How can a small protein grip a helical surface where an exposed aromatic ring sits among charged and polar side chains? It has to cover the ring while leaving the polar groups with partners or access to water. That is the problem facing an 84-residue minibinder against this target, a sequence from a Neisseria branched-chain amino acid ABC transporter. Every structure and outcome here is computed, and none is measured.

The target sequence is: MNTYENALKQLDEIINHLRNNQSADCSKAEEQDLQTLRFKTLKRVLSPNDQASIDKIAAYYAKHITKQA

The starting binder is: SAANSKPLSPKERAELGEEVRRERRAIAREAEAAGITDEDRIDLMVILYLKKVMAKYSNKASEEVLDVFVAADREVEEELAAAS

Predicted starting complex, target first:
């Protein structure tokens, strides 16, 4: 129901943060993983493992923003 | 680094869209030939193809690549649904 909307919102916030900070800390593999998760969210096919990955990524960026927001 | 990614030109967008539509149709035909009817399995095939596209266009903005991919995938899915 709102699970996919929440996941999409989280992913878009992370992606926007990376774009605005021109983060050299984000590898290409990480960027690709985020876009893959976004695709799965748009297709409404997130697994529990996918949701856990989104949660981990969101927590990491919330903790480790070392440059300006 | 992702920070140096370039946008897709209009020509590149059109070419990628055609490529994705072609391959998405091929995935559907391959799944049918293999007797794969599980939508999760077909979604996995499409996701693996997306990863190949992302790698191929690694010097381009991944968000733009995804936008073109999503549009092309949706178009083919609509075609397939209509053809039943």
């Amino acid at each position: 129901m709102n699970t996919y909307e929440n996941a999409l919102k989280q992913l878009d916030e992370i992606i926007n943060h990376l774009r605005n900070n021109q983060s050299a800390d984000c590898s290409k593999a990480e960027e690709q993983d985020l876009q893959t998760l976004r695709f799965k969210t748009l297709k409404r096919v997130l697994s529990p493992n996918d949701q856990a990955s989104i949660d981990k990524i969101a927590a990491y960026y919330a903790k480790h923003i070392t440059k300006q927001a | 680094s992702a920070a140096n990614s370039k946008p897709l030109s209009p020509k590149e967008r059109a070419e990628l869209g055609e490529e994705v539509r072609r391959e998405r149709r091929a995935i559907a035909r391959e799944a049918e030939a293999a007797g794969i009817t599980d939508e999760d399995r077909i979604d996995l095939m499409v996701i693996l193809y997306l990863k190949k596209v992302m790698a191929k266009y690694s010097n381009k903005a991944s968000e733009e690549v995804l936008d073109v991919f999503v549009a092309a995938d949706r178009e083919v899915e609509e075609e397939l649904a209509a053809a039943s």

In the starting model, the binder's second and third helices surround target Phe39, while its acidic side chains pair with target Arg19 and Lys43. Each mutant changes the binder and is compared with the incumbent, the best design so far.

For predicted binding, is Asp73Tyr an upgrade or a downgrade? A large downgrade. Binder Asp73, on the third helix, forms a salt bridge with target Lys43. Tyrosine adds bulk and removes the charge, a plausible cause, although the mutant cannot be placed reliably on the target.

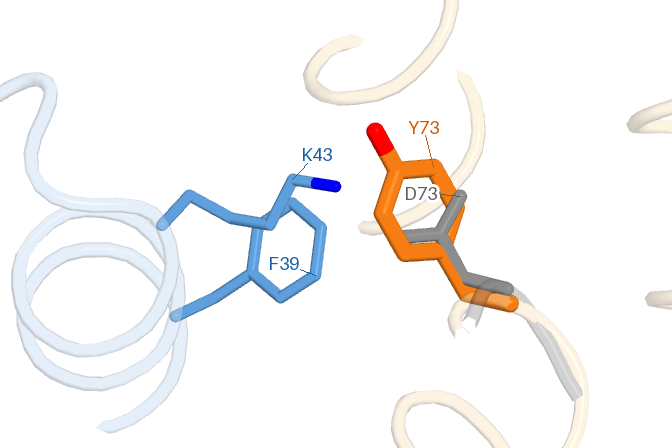
Asp73Tyr is overlaid on the incumbent's pose near Phe39 and Lys43, with the old side chain gray, the new one orange and target residues blue. In every panel, a dashed line is a polar contact in that particular model; the discussion ignores those that don't recur across predictions.

Does Ser58Asn weaken or strengthen modelled binding? It weakens it greatly. Binder Ser58 lies in a loop and makes a backbone hydrogen bond with target Lys28. Asparagine could in principle keep that bond, and its position is uncertain, so the contacts do not explain the loss.

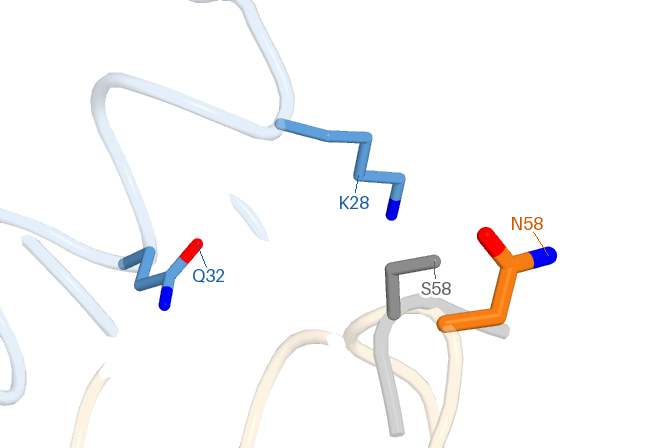
Ser58Asn is shown with target Lys28 and Gln32.

Is predicted binding preserved, improved or reduced following Lys51His and Ser62Asn? Sharply reduced. Binder Lys51, on the second helix, only grazes target Thr36, whereas Ser62, on the third, hydrogen-bonds to target Lys28 and Glu31. Asparagine may be too large for that polar niche, but the new geometry is unclear and neither change is tested alone.

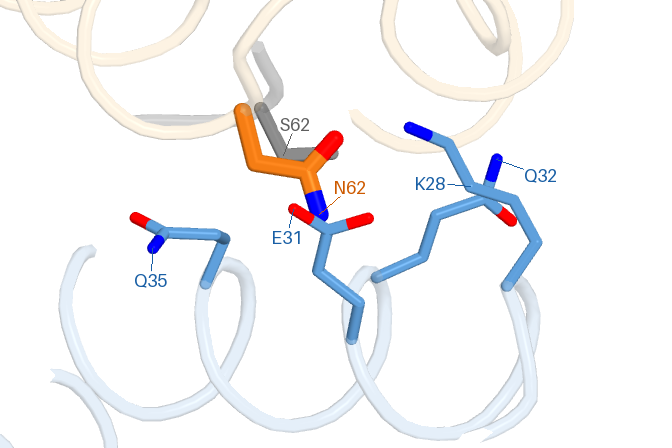
Ser62Asn is overlaid on the incumbent's pose beside target Lys28, Glu31, Gln32 and Gln35.

If we introduce Leu66Ala and Asp73Gln, should we expect the binder to improve? No, expect a steep decline. Binder Leu66, on the third helix, rests against target Gln35, Arg38 and Phe39. Alanine offers less surface there, and neutral glutamine cannot keep the salt bridge to target Lys43. With no dependable model of the complex, either loss could be responsible.

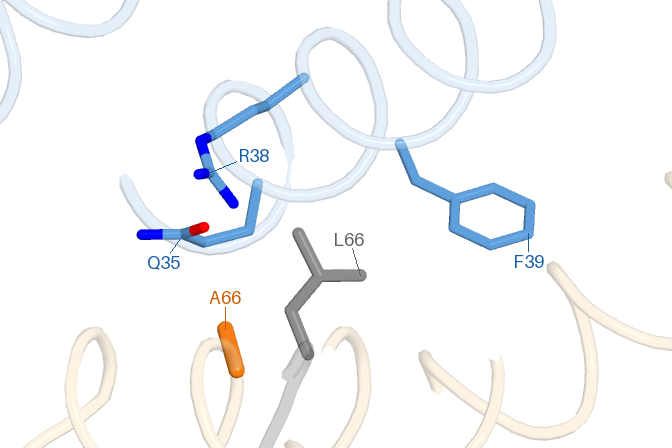
Leu66Ala appears with target Gln35, Arg38 and Phe39.

After Lys51Pro and Met54Phe, does predicted binding go down? Yes, it does. Binder Met54 lies against target Gln32 and Gln35, with a backbone hydrogen bond to Gln32. Proline, lacking an amide hydrogen, may distort the second helix a turn earlier, or the rigid phenylalanine may fit poorly. The modelled arrangement is too doubtful to tell.

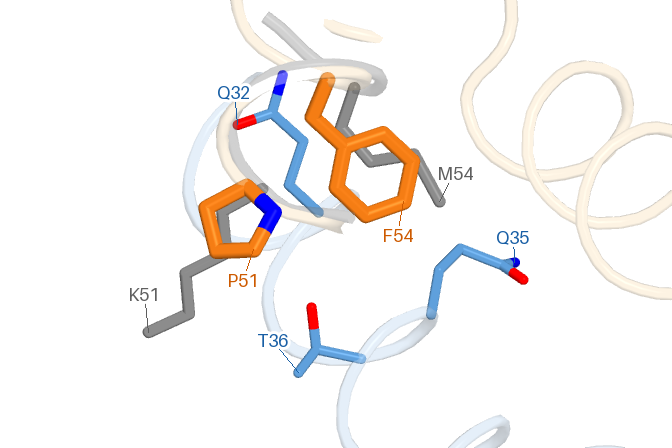
Lys51Pro and Met54Phe are drawn with target Gln32, Gln35 and Thr36.

Is Glu63Pro a computed upgrade or a downgrade? A downgrade. Binder Glu63 forms a salt bridge with target Arg19. Proline removes the charge and constrains the backbone of the third helix. Both may matter, though no trustworthy structure emerges.

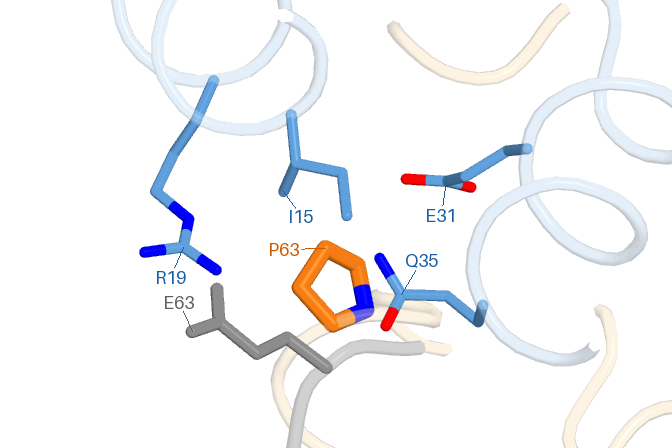
Glu63Pro is shown near target Ile15, Arg19, Glu31 and Gln35.

Do Leu50Met and Leu66Trp weaken or strengthen predicted binding? They weaken it severely. Both binder leucines touch target Phe39, approaching from different helices. A flexible methionine and a much larger tryptophan may upset that packing, but their new contacts and separate effects are unknown.

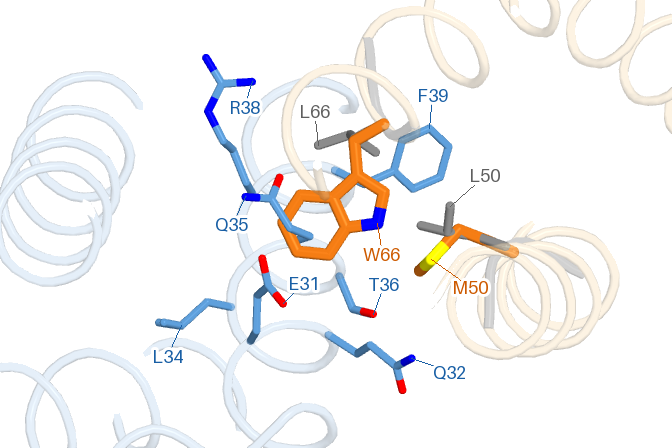
Leu50Met and Leu66Trp are overlaid on the incumbent's pose near target Gln35, Thr36, Arg38 and Phe39.

Is modelled binding preserved, improved or reduced following Leu50Asp? Greatly reduced. The change replaces a hydrophobic neighbor of target Phe39 with a carboxylate, and the mutant finds no convincing fit. Burying a charge without a partner is costly, which suggests that binder position 50 needs a nonpolar side chain.

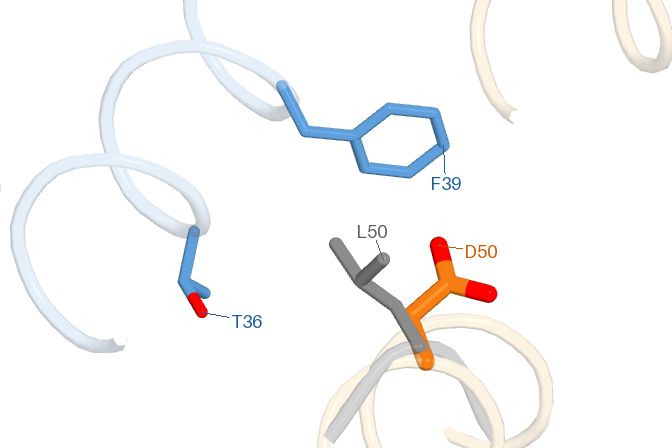
Leu50Asp is overlaid on the incumbent's pose beside target Thr36 and Phe39.

Should we expect Met54His to improve the binder? No, expect a decline. Methionine can bend along target Gln32 and Gln35, whereas histidine is stiffer and more polar. Poorer packing is a reasonable inference, although where the histidine sits is unresolved.

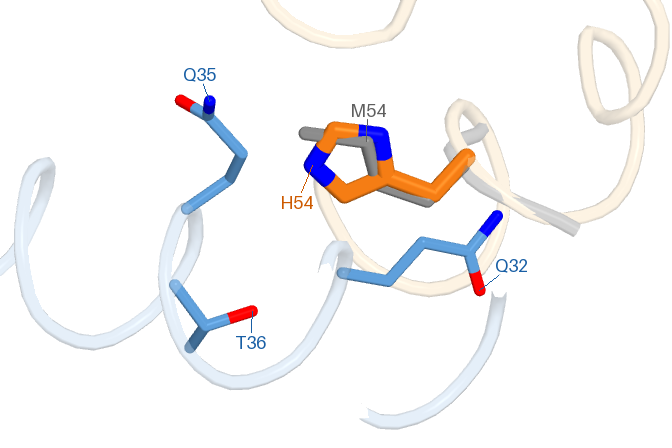
Met54His appears with target Gln32, Gln35 and Thr36.

Does predicted binding fall after Ser62Asp and Leu66Arg? Yes, a long way. In the incumbent's geometry, aspartate would bring a negative charge beside target Glu31, and arginine a positive one beside target Arg38. Either could be repelled, though the mutant's own geometry is unreliable.

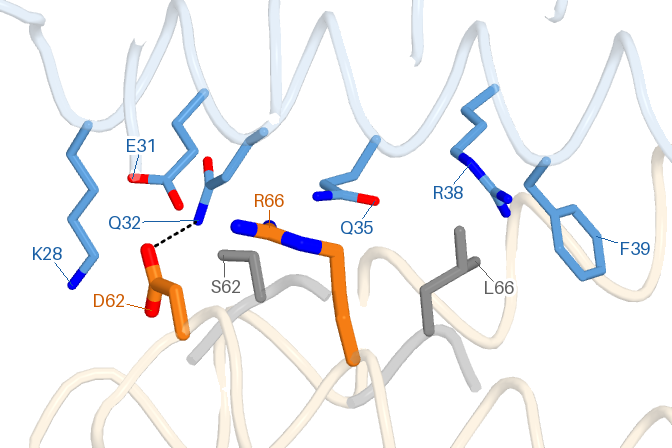
Ser62Asp and Leu66Arg are drawn with target residues including Lys28, Glu31, Arg38 and Phe39.

Is Glu63Ala with Asp73Glu a predicted upgrade or a downgrade? A large downgrade. Alanine gives up the salt bridge to target Arg19, while glutamate keeps the charge facing target Lys43 but lengthens its reach. The complex is poorly defined, so the conservative change cannot be assumed harmless.

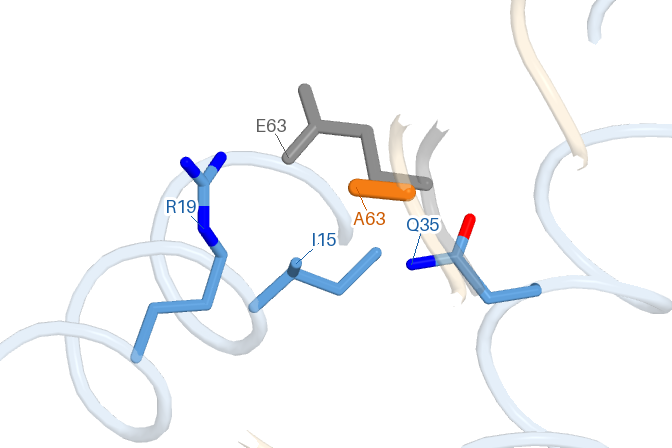
Glu63Ala is shown with target Ile15, Arg19 and Gln35.

Do Ile47Met and Met54Tyr weaken or strengthen computed binding? They weaken it greatly. Binder Ile47, on the second helix, leans on target Phe39 and Lys40. Losing its branched shape may hurt, as may a bulky tyrosine beside target Gln32 and Gln35. No reliable structure distinguishes these possibilities.

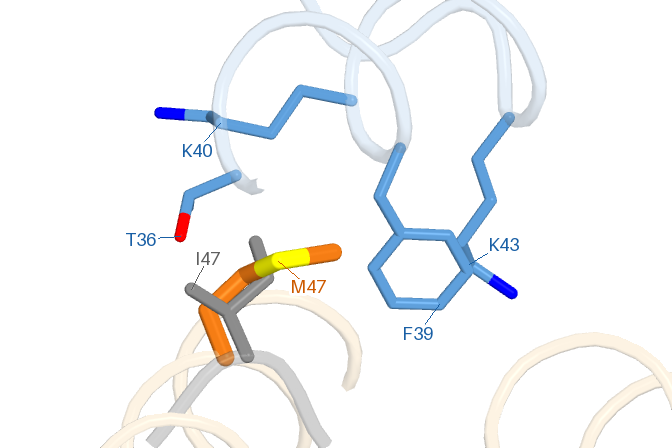
Ile47Met appears beside target Thr36, Phe39, Lys40 and Lys43.

Is predicted binding preserved, improved or reduced following Met54Thr? Sharply reduced, so the starting design is still the incumbent. Short, branched threonine probably cannot follow target Gln32 and Gln35 as methionine does. Its placement is uncertain, but together with Met54His, the result suggests a preference for a long, flexible, nonpolar side chain.

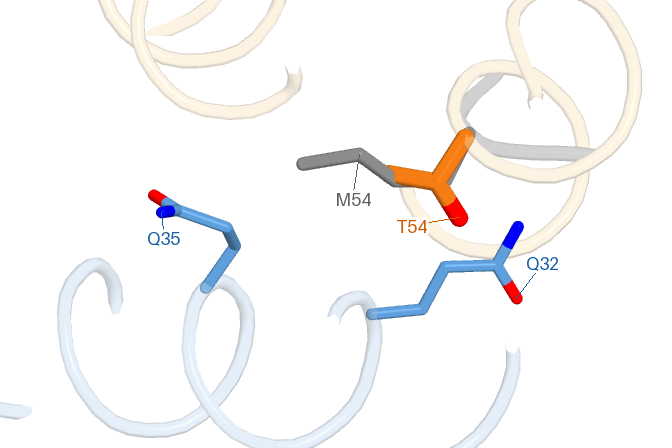
Met54Thr is overlaid on the incumbent's pose near target Gln32 and Gln35.

If we introduce Ala2Met, should we expect the binder to improve? Yes, improvement is expected, and this mutant becomes the incumbent. Ala2, in the binder's N-terminal loop, touches target Glu31. Methionine keeps that contact and also reaches target Leu18, so added hydrophobic packing is a likely explanation.

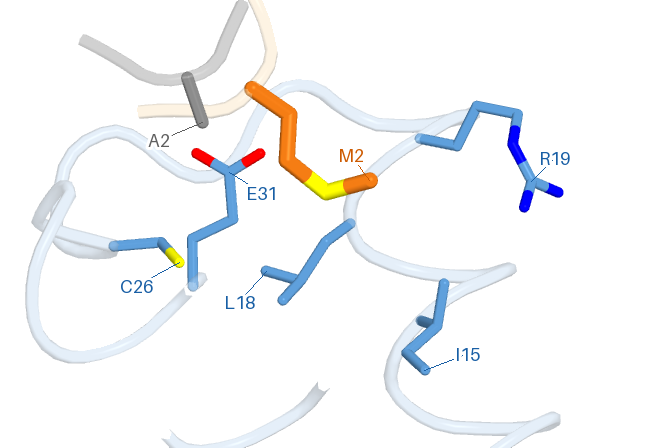
Ala2Met is drawn with target Ile15, Leu18, Arg19, Cys26 and Glu31.

After Ile47Val and Leu50Phe, does modelled binding go down? No, it goes up, and both changes join Met2 in the incumbent. Valine retains the contacts with target Phe39 and Lys40. Where leucine met only target Phe39, phenylalanine also covers Gln35 and Thr36. Elsewhere, binder Met2 reaches target Ile15, and binder Asp40 and Leu44 replace Asp43 against target Val45. The broader ring may help, as may a shift allowed by the smaller valine, but the credit belongs to the pair.

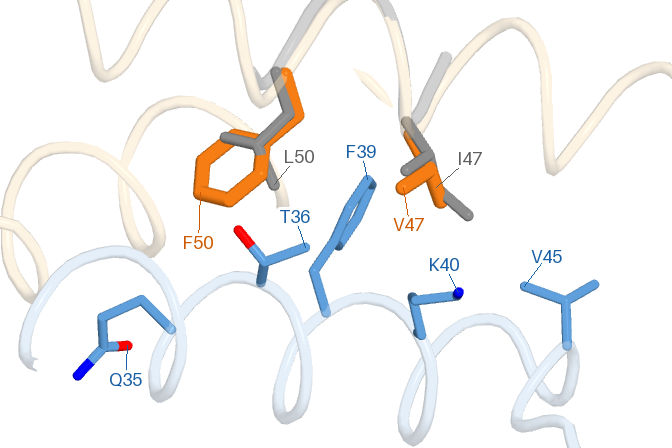
Ile47Val and Leu50Phe appear with target Gln35, Thr36, Phe39, Lys40 and Val45.

For predicted binding, is Met2His with Glu63His an upgrade or a downgrade? A large downgrade, and the incumbent stays. Binder His2 gains a hydrogen bond to target Glu31 but loses methionine's contacts with target Ile15 and Leu18. Binder His63 still touches target Arg19, without the salt bridge. The new hydrogen bond apparently cannot repay the combined losses.

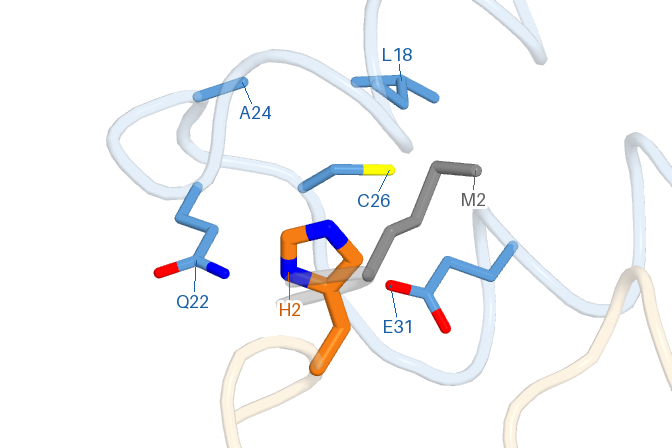
Met2His is shown near target Leu18, Gln22, Ala24, Cys26 and Glu31, with the old binder overlaid on the new pose.

Does Leu66His weaken or strengthen predicted binding? It strengthens it, and the change is kept. Like the incumbent's leucine, histidine rests against target Gln35 and Arg38. Binder Val70 gains contact with target Leu42, while binder Met2 leaves target Leu18, and binder Ser62 loses its hydrogen bond to target Glu31 and its contact with Gln35. A compact, mostly neutral polar ring may suit these polar neighbors, but the contacts do not clearly explain the gain.

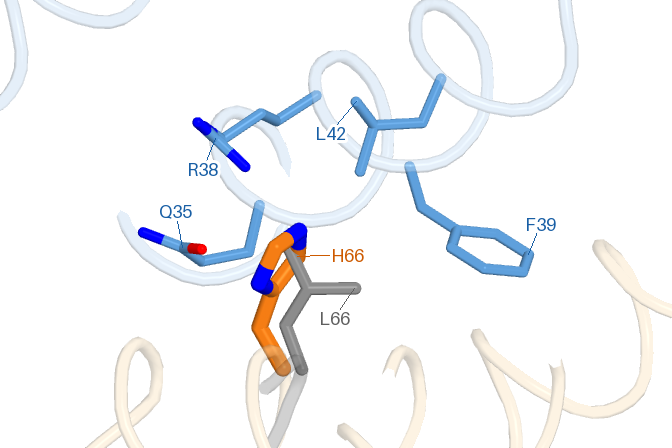
Leu66His is drawn with target Gln35, Arg38, Phe39 and Leu42.

The best design overall carries Ala2Met, Ile47Val, Leu50Phe and Leu66His. It is predicted to be far better than the start, with a confidently modelled interface.

Its sequence is: SMANSKPLSPKERAELGEEVRRERRAIAREAEAAGITDEDRIDLMVVLYFKKVMAKYSNKASEEVHDVFVAADREVEEELAAAS

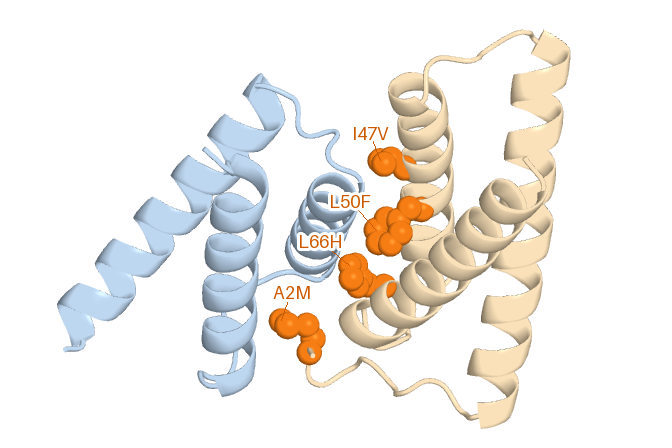
The final complex shows the target in pale blue and the binder in pale orange, with side chains changed from the start as orange spheres.

What, then, does this target want? The predictions favor a nonpolar cradle for target Phe39, built from binder Val46, Val47, Phe50, Phe69 and Val70. Around it they favor acids facing the target's bases: Glu63 for Arg19, and Asp43, Asp73 and Glu77 for Lys43. Near target Lys28, they favor keeping the small, hydrogen-bonded serines at binder positions 58 and 62. Flexible methionine suits binder position 54, against target Gln32 and Gln35, and also position 2, although only its contact with target Glu31 remains in the final model. Histidine suits position 66, beside target Gln35 and Arg38.

Single changes to the binder argue against aspartate at 50, histidine or threonine at 54, asparagine at 58, proline at 63 and tyrosine at 73. The predictions also disfavor alanine, tryptophan or arginine at 66, and phenylalanine or tyrosine at 54, though less conclusively, since each comes with another change.